Researcher: The target is a Glyoxalase/Bleomycin resistance/Dioxygenase superfamily protein.

Target sequence: MTAMNKISISSTFLPHTDPDASLAFYRDALGFEIRNDVGRGTMRWITVGPAGQPDVSIVLYPPAVDPGVTDDERRTIAEMMAKGTYATIVLSSPDVDAAFASVEATGADVVQEPVDQPYGIRDCAFRDPAGNTVRINQQP

Starting binder: MTKQEALDEATDIIRQLKEAAGSMPRAFFEQIKLGTLAWYAKEIFGSDSPEMIARLDRIVERRLQ

This is the structural model for those sequences.
Amino acid sequence: MTAMNKISISSTFLPHTDPDASLAFYRDALGFEIRNDVGRGTMRWITVGPAGQPDVSIVLYPPAVDPGVTDDERRTIAEMMAKGTYATIVLSSPDVDAAFASVEATGADVVQEPVDQPYGIRDCAFRDPAGNTVRINQQP
Amino acid sequence: MTKQEALDEATDIIRQLKEAAGSMPRAFFEQIKLGTLAWYAKEIFGSDSPEMIARLDRIVERRLQ
């Protein structure tokens, strides 16, 4: 009956480049609440998440901040971010077409309009201001 | 930026983090603190080794007393 090692998703980290732009995308385009906003300039740590999932957060953070990251690695990370190959998050919506229309209306960068994928899921995708891929799929 | 500016920024951010501590999970607090100290230790001392991170932590704590 009881699982001895219950594990749940608590948070994930996504980099920003322009923290104000990233905040605006997650708050204004996606409708997430702001839970914390600490720091200044580009050394800024912004916690967001949907109001209906108070225990799950995205932390928007300065890229390449971990101890031991070299200058070369920092440059590579920035290049991958600009190219859209660094980070991805997958979200879901009860109505992906309505969500897409709402997000697109804010001027967000569209990667993929809603389509029915061959694997049976309807989804769309955006690029956030830091180049992260934000995919939104249709809830069953 | 100058080393003094970097120290002032690190101190300000840690102060903000401590003020926000009651509104975040402890793990977030520690992760943000580590990232902040590592970044500024590299700027101030040229190294983000554990020893230099701990050194900056002590300096910042003293300034915040």

Modeller: Every structure and outcome here is a computed prediction, with no laboratory measurement behind it.

Researcher: What does A38E do? Ala38, in the binder's second helix, rests against the target's Pro67.

Modeller: It scores far below the starting design, our template. Glu38 finds no lasting partner, and the binder moves. A charged side chain probably fits poorly against the nonpolar proline ring.

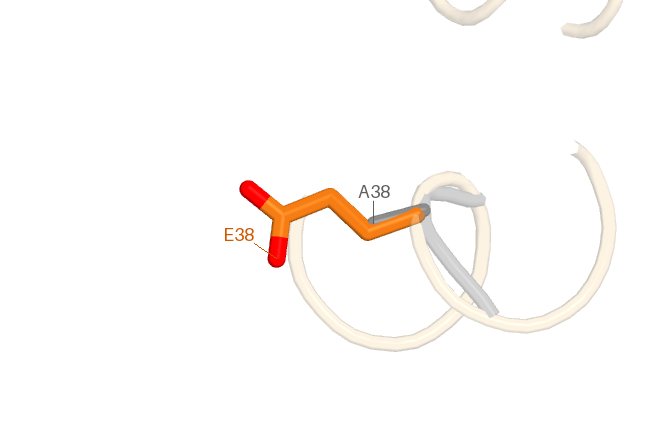
A38E, with the old binder overlaid on the new pose; close-ups show old side chains gray, new ones orange and target residues blue, though none is near enough here. Only one of the repeated predictions is pictured each time, with dashes for its possible hydrogen bonds; only those that persist from model to model count as bonds in the text.

Researcher: And Q16V with M24L? First-helix Gln16 hydrogen-bonds to the backbone of target Gly39, and the binder's loop residue Met24 touches target Asn36.

Modeller: This mutant also scores far below the template. Both replacements only graze the target. Valine cannot make that hydrogen bond, which may matter, but either mutation could be responsible.

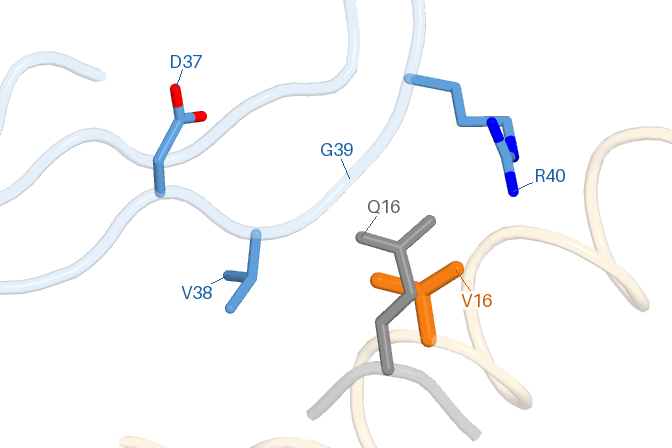
Q16V beside target Asp37, Val38, Gly39 and Arg40.

Researcher: What about Q31K and K42G, in the second helix? Gln31 touches target Phe13. Lys42 bonds to the target's Val69 backbone and pairs with Asp71, but lies near the like-charged Arg74.

Modeller: The mutant scores about level with the template, which stays. Lys31 keeps Phe13 and forms a salt bridge with target Asp66, while Gly42 loses its partners. Gain and loss may cancel.

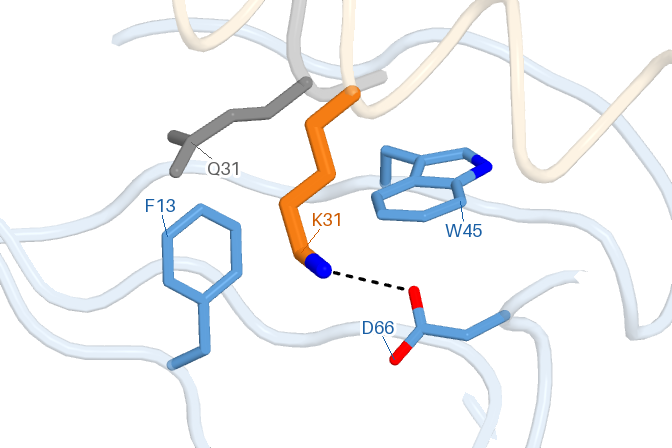
Q31K with target Phe13, Trp45 and Asp66.

Researcher: Take E9D with Y40R. First-helix Glu9 lies against target Arg40, and second-helix Tyr40 against target Met43.

Modeller: The pair scores far below the template. Asp9 gains a salt bridge to the target's arginine, but the binder's new Arg40 hardly reaches Met43, and binder Ile13 loses target Arg40. Loosened packing may outweigh the new charge pair.

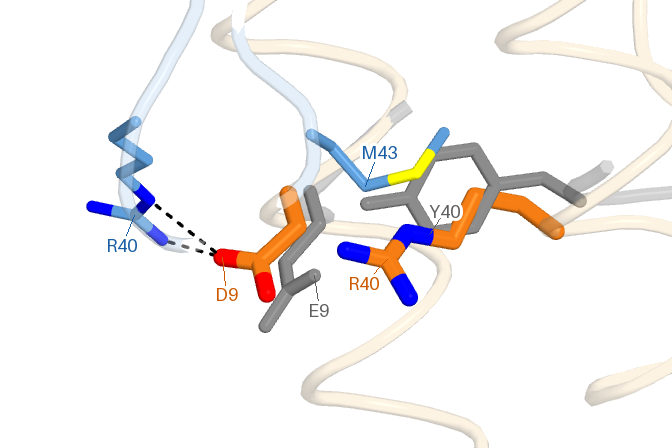
E9D and Y40R with target Arg40 and Met43.

Researcher: Suppose D12S accompanies A38E. First-helix Asp12 forms a salt bridge with target Arg40, and Ala38 meets target Pro67.

Modeller: That scores far below the template. The binder sits differently, and neither new residue holds a contact. A38E does comparable damage alone, so this reveals little about Asp12.

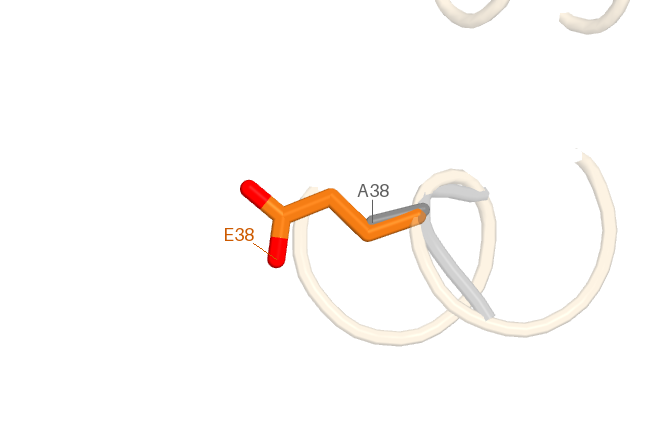
A38E, with the old binder overlaid on the new pose and no target residue within drawing range.

Researcher: How about I13M with K42D? First-helix Ile13 nestles against target Gly39, Arg40 and Met43, while Lys42 engages target Val69 and Asp71.

Modeller: Together they score far below the template. Met13 touches target Val38 and Gly39, and Asp42 has no stable partner. Since the mutant with Gly42 holds level, I suspect altered packing or repulsion from Asp71 more than the missing lysine.

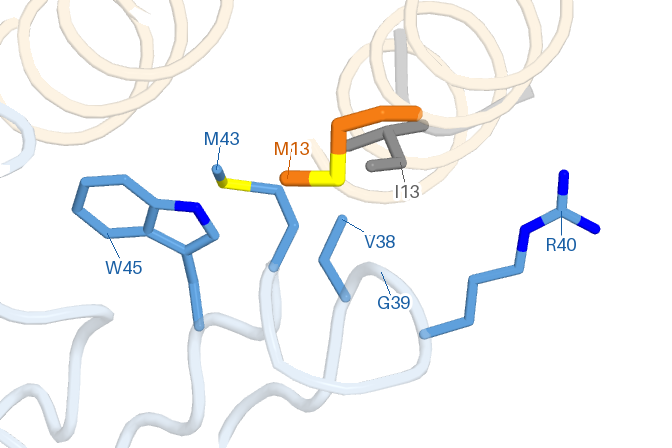
I13M among target Val38, Gly39, Arg40, Met43 and Trp45.

Researcher: And Y40V alone, replacing the ring beside target Met43?

Modeller: It scores far below the template. Val40 makes no lasting contact, and the binder's Ile13 and Gln16 lose packing too. Valine's branching, awkward in a helix, may disturb the neighbouring structure.

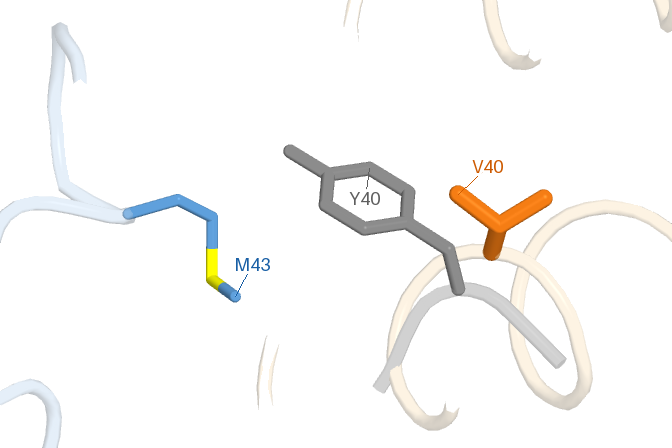
Y40V near target Met43.

Researcher: What does I13L do at the spot facing target Gly39, Arg40 and Met43?

Modeller: It scores below the template. Leu13 trades Arg40 for target Trp45, whose hydrogen bond with binder Thr36 disappears. Leucine is similarly hydrophobic, so shape probably matters here.

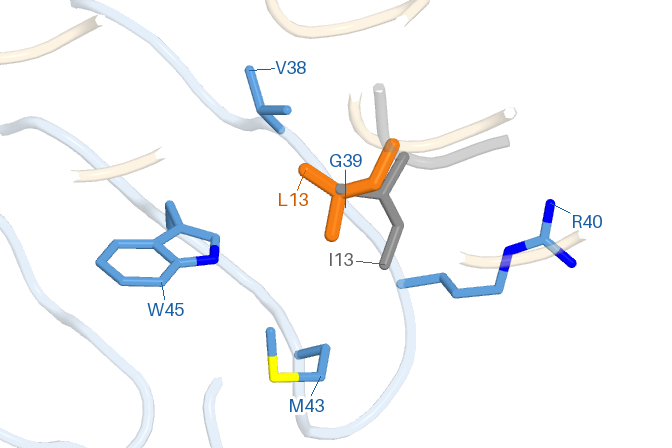
I13L among target Val38, Gly39, Arg40, Met43 and Trp45.

Researcher: What about G35Q? Gly35, in the second helix, only brushes target Trp45 and Val65.

Modeller: This mutant scores above the template and replaces it. Gln35 hydrogen-bonds to target Trp45 and Asp66 and lies against Val65. Glutamine likely fills a gap, with an amide that can both donate and accept hydrogen bonds.

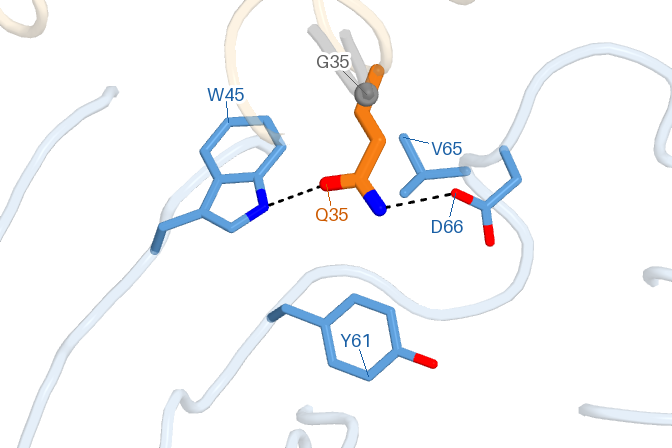
G35Q with target Trp45, Tyr61, Val65 and Asp66.

Researcher: And S23E with I53L? The binder's loop residue Ser23 hydrogen-bonds to target Asn36, and third-helix Ile53 touches target Pro67.

Modeller: They score far below the new template. The binder docks another way, with Glu23 skimming target Phe13 and Trp45 and Leu53 disengaged. Either mutation might unseat it.

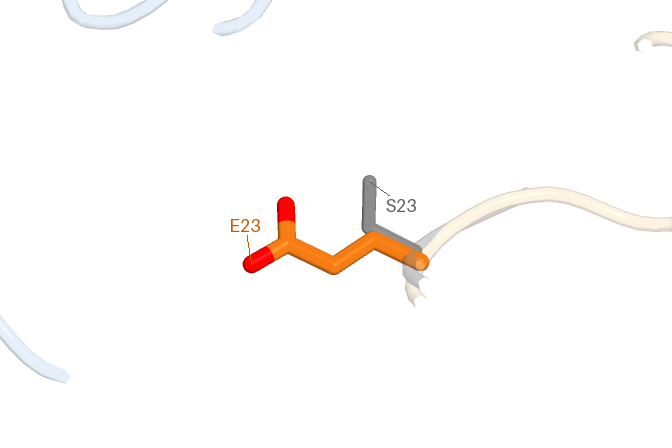
S23E, with the old binder overlaid on the new pose and no target residue close enough to show.

Researcher: What of S23R with Y40S, changing the binder residues that meet target Asn36 and Met43?

Modeller: The combination scores above the template, so both mutations carry forward. Arg23 only grazes Asn36 and Ser40 holds no contact, though binder Phe28 gains target Trp45. These contacts don't readily explain the result or credit either mutation. They do show that the tyrosine is dispensable in this background.

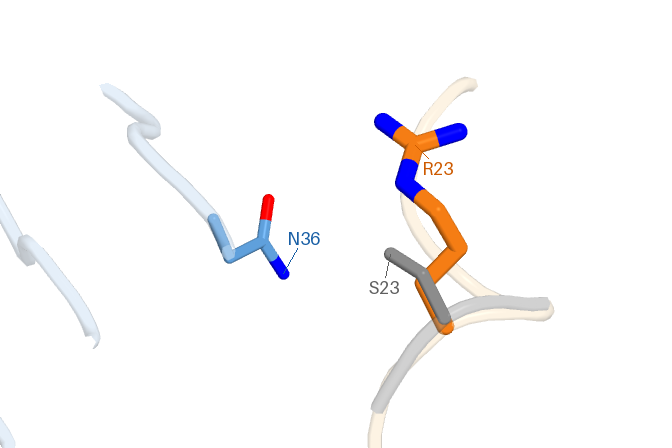
S23R beside target Asn36.

Researcher: Consider A20N. First-helix Ala20 lightly touches target Asn36 and Val38.

Modeller: It scores far below the template. Asn20 hydrogen-bonds to Asn36, but the binder slides, breaking Asp12's salt bridge to target Arg40 and Gln16's bond to target Gly39. The larger side chain probably gains its bond by displacing the helix.

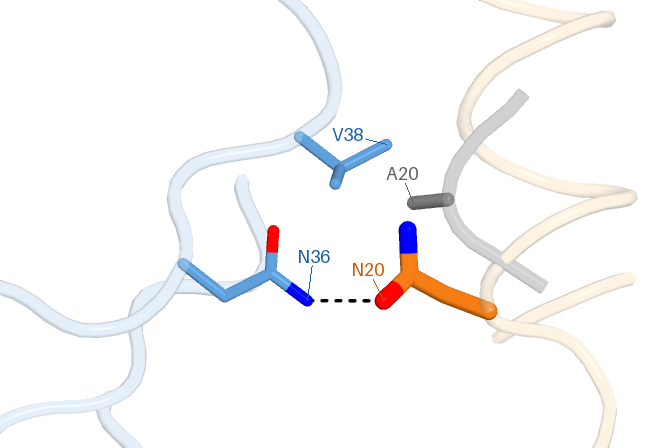
A20N with target Asn36 and Val38.

Researcher: And R23S with F28M? Arg23 skims target Asn36, while second-helix Phe28 sits against target Phe13, Trp45 and Val59.

Modeller: This pair scores far below the template. In a different binding arrangement, Ser23 brushes target Trp45, and Met28 meets target Trp45, Tyr61, Pro62 and Val65. Losing the aromatic ring may remove an anchor, though the serine could contribute.

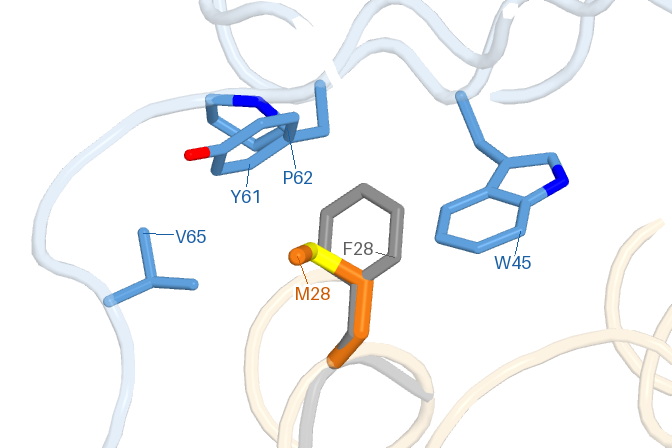
F28M with target Trp45, Tyr61, Pro62 and Val65, the old binder overlaid on the new pose.

Researcher: What about E43Q? The binder's Glu43, in the second helix, has no regular partner on the target.

Modeller: It scores about even with the template, which stays. Gln43 is equally uninvolved, so this charge seems to matter little.

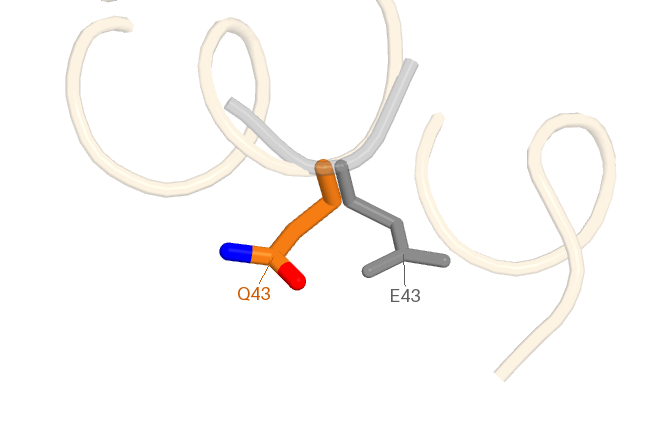
E43Q, with no target residue near enough to draw.

Researcher: Suppose R23S comes with T36I. Arg23 brushes target Asn36, and second-helix Thr36 grazes target Met43 and Trp45.

Modeller: The mutant scores far below the template. Ser23 regains its hydrogen bonds to Asn36, and Ile36 presses against Trp45, which binder Phe28 loses. Isoleucine may compete for the tryptophan. Both reversions to Ser23 fare badly, hinting that Arg23 helps, but neither isolates it.

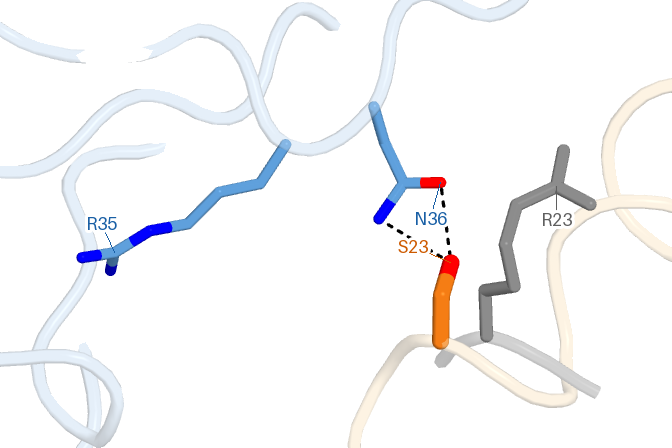
R23S beside target Arg35 and Asn36.

Researcher: And Q16L alone, where the binder's glutamine bonds to the backbone of target Gly39?

Modeller: It scores below the template. Leu16 touches target Gly39 and Arg40 but cannot form that bond. Together with the valine mutant, this suggests the exposed backbone prefers a polar partner.

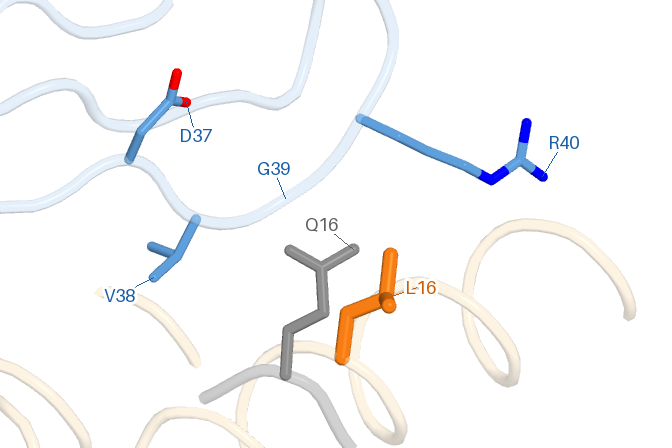
Q16L beside target Asp37, Val38, Gly39 and Arg40.

Researcher: What about F28I with Q35G? Phe28 contacts target Phe13, Trp45 and Val59, and Gln35 engages target Trp45, Val65 and Asp66.

Modeller: They score below the template. Ile28 touches target Ser11 and Phe13, while Gly35 offers only glancing contact. Both loosen the hold on Trp45. The earlier gain from G35Q suggests that its reversal explains at least part of the drop.

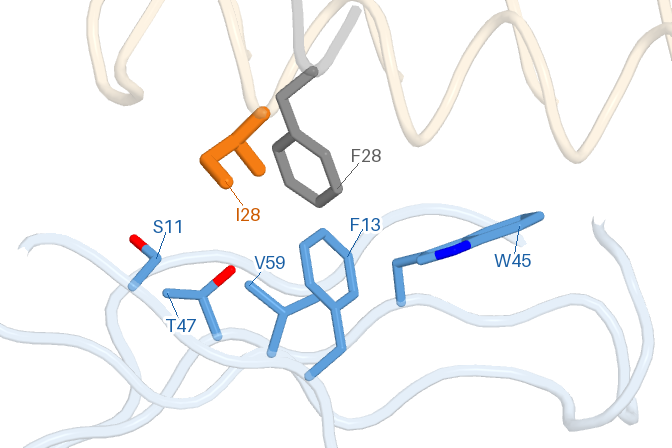
F28I among target Ser11, Phe13, Trp45, Thr47 and Val59.

Researcher: Which design is best overall?

Modeller: The template carrying S23R, G35Q and Y40S. It scores far above the start, with a confidently predicted interface.

Final binder: MTKQEALDEATDIIRQLKEAAGRMPRAFFEQIKLQTLAWSAKEIFGSDSPEMIARLDRIVERRLQ

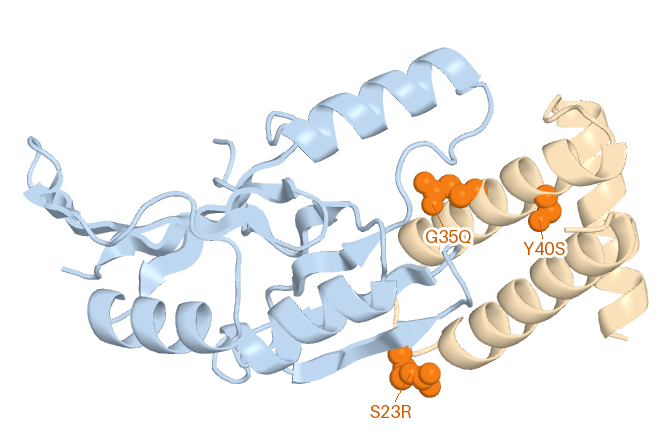
The final complex, with the target pale blue, the binder pale orange and side chains differing from the start as orange spheres.

Researcher: So what does this target want from a binder?

Modeller: The predictions favor hydrophobic contact with its strands and hydrogen bonds to its loops. In the binder's second helix, Phe28 and Ile32 cover target Trp45, and Trp39 meets target Met43, Val65 and Arg74. Glutamine at binder position 35, bridging target Trp45 and Asp66, is the best-supported improvement. Target Pro67 sits among binder Leu34, Ala38, Asp48 and Ile53, and Asp48 and Lys42 bond to the backbone just beyond it. Ile32, Leu34, Trp39 and Asp48 are never varied, so their support is structural only.

Along the target's Gly39 and Arg40 loop, the modelled binder offers acidic Asp12, the particular shape of Ile13 and the amide of Gln16. Arg23 and Ser40 are favored as a pair, for unclear reasons.

In the binder, the predictions argue against glutamate at 38, hydrophobic replacements at 16, asparagine at 20 and valine at 40, and less firmly against losing the ring at 28. A new hydrogen bond or salt bridge seems worthwhile only when the binder stays well seated.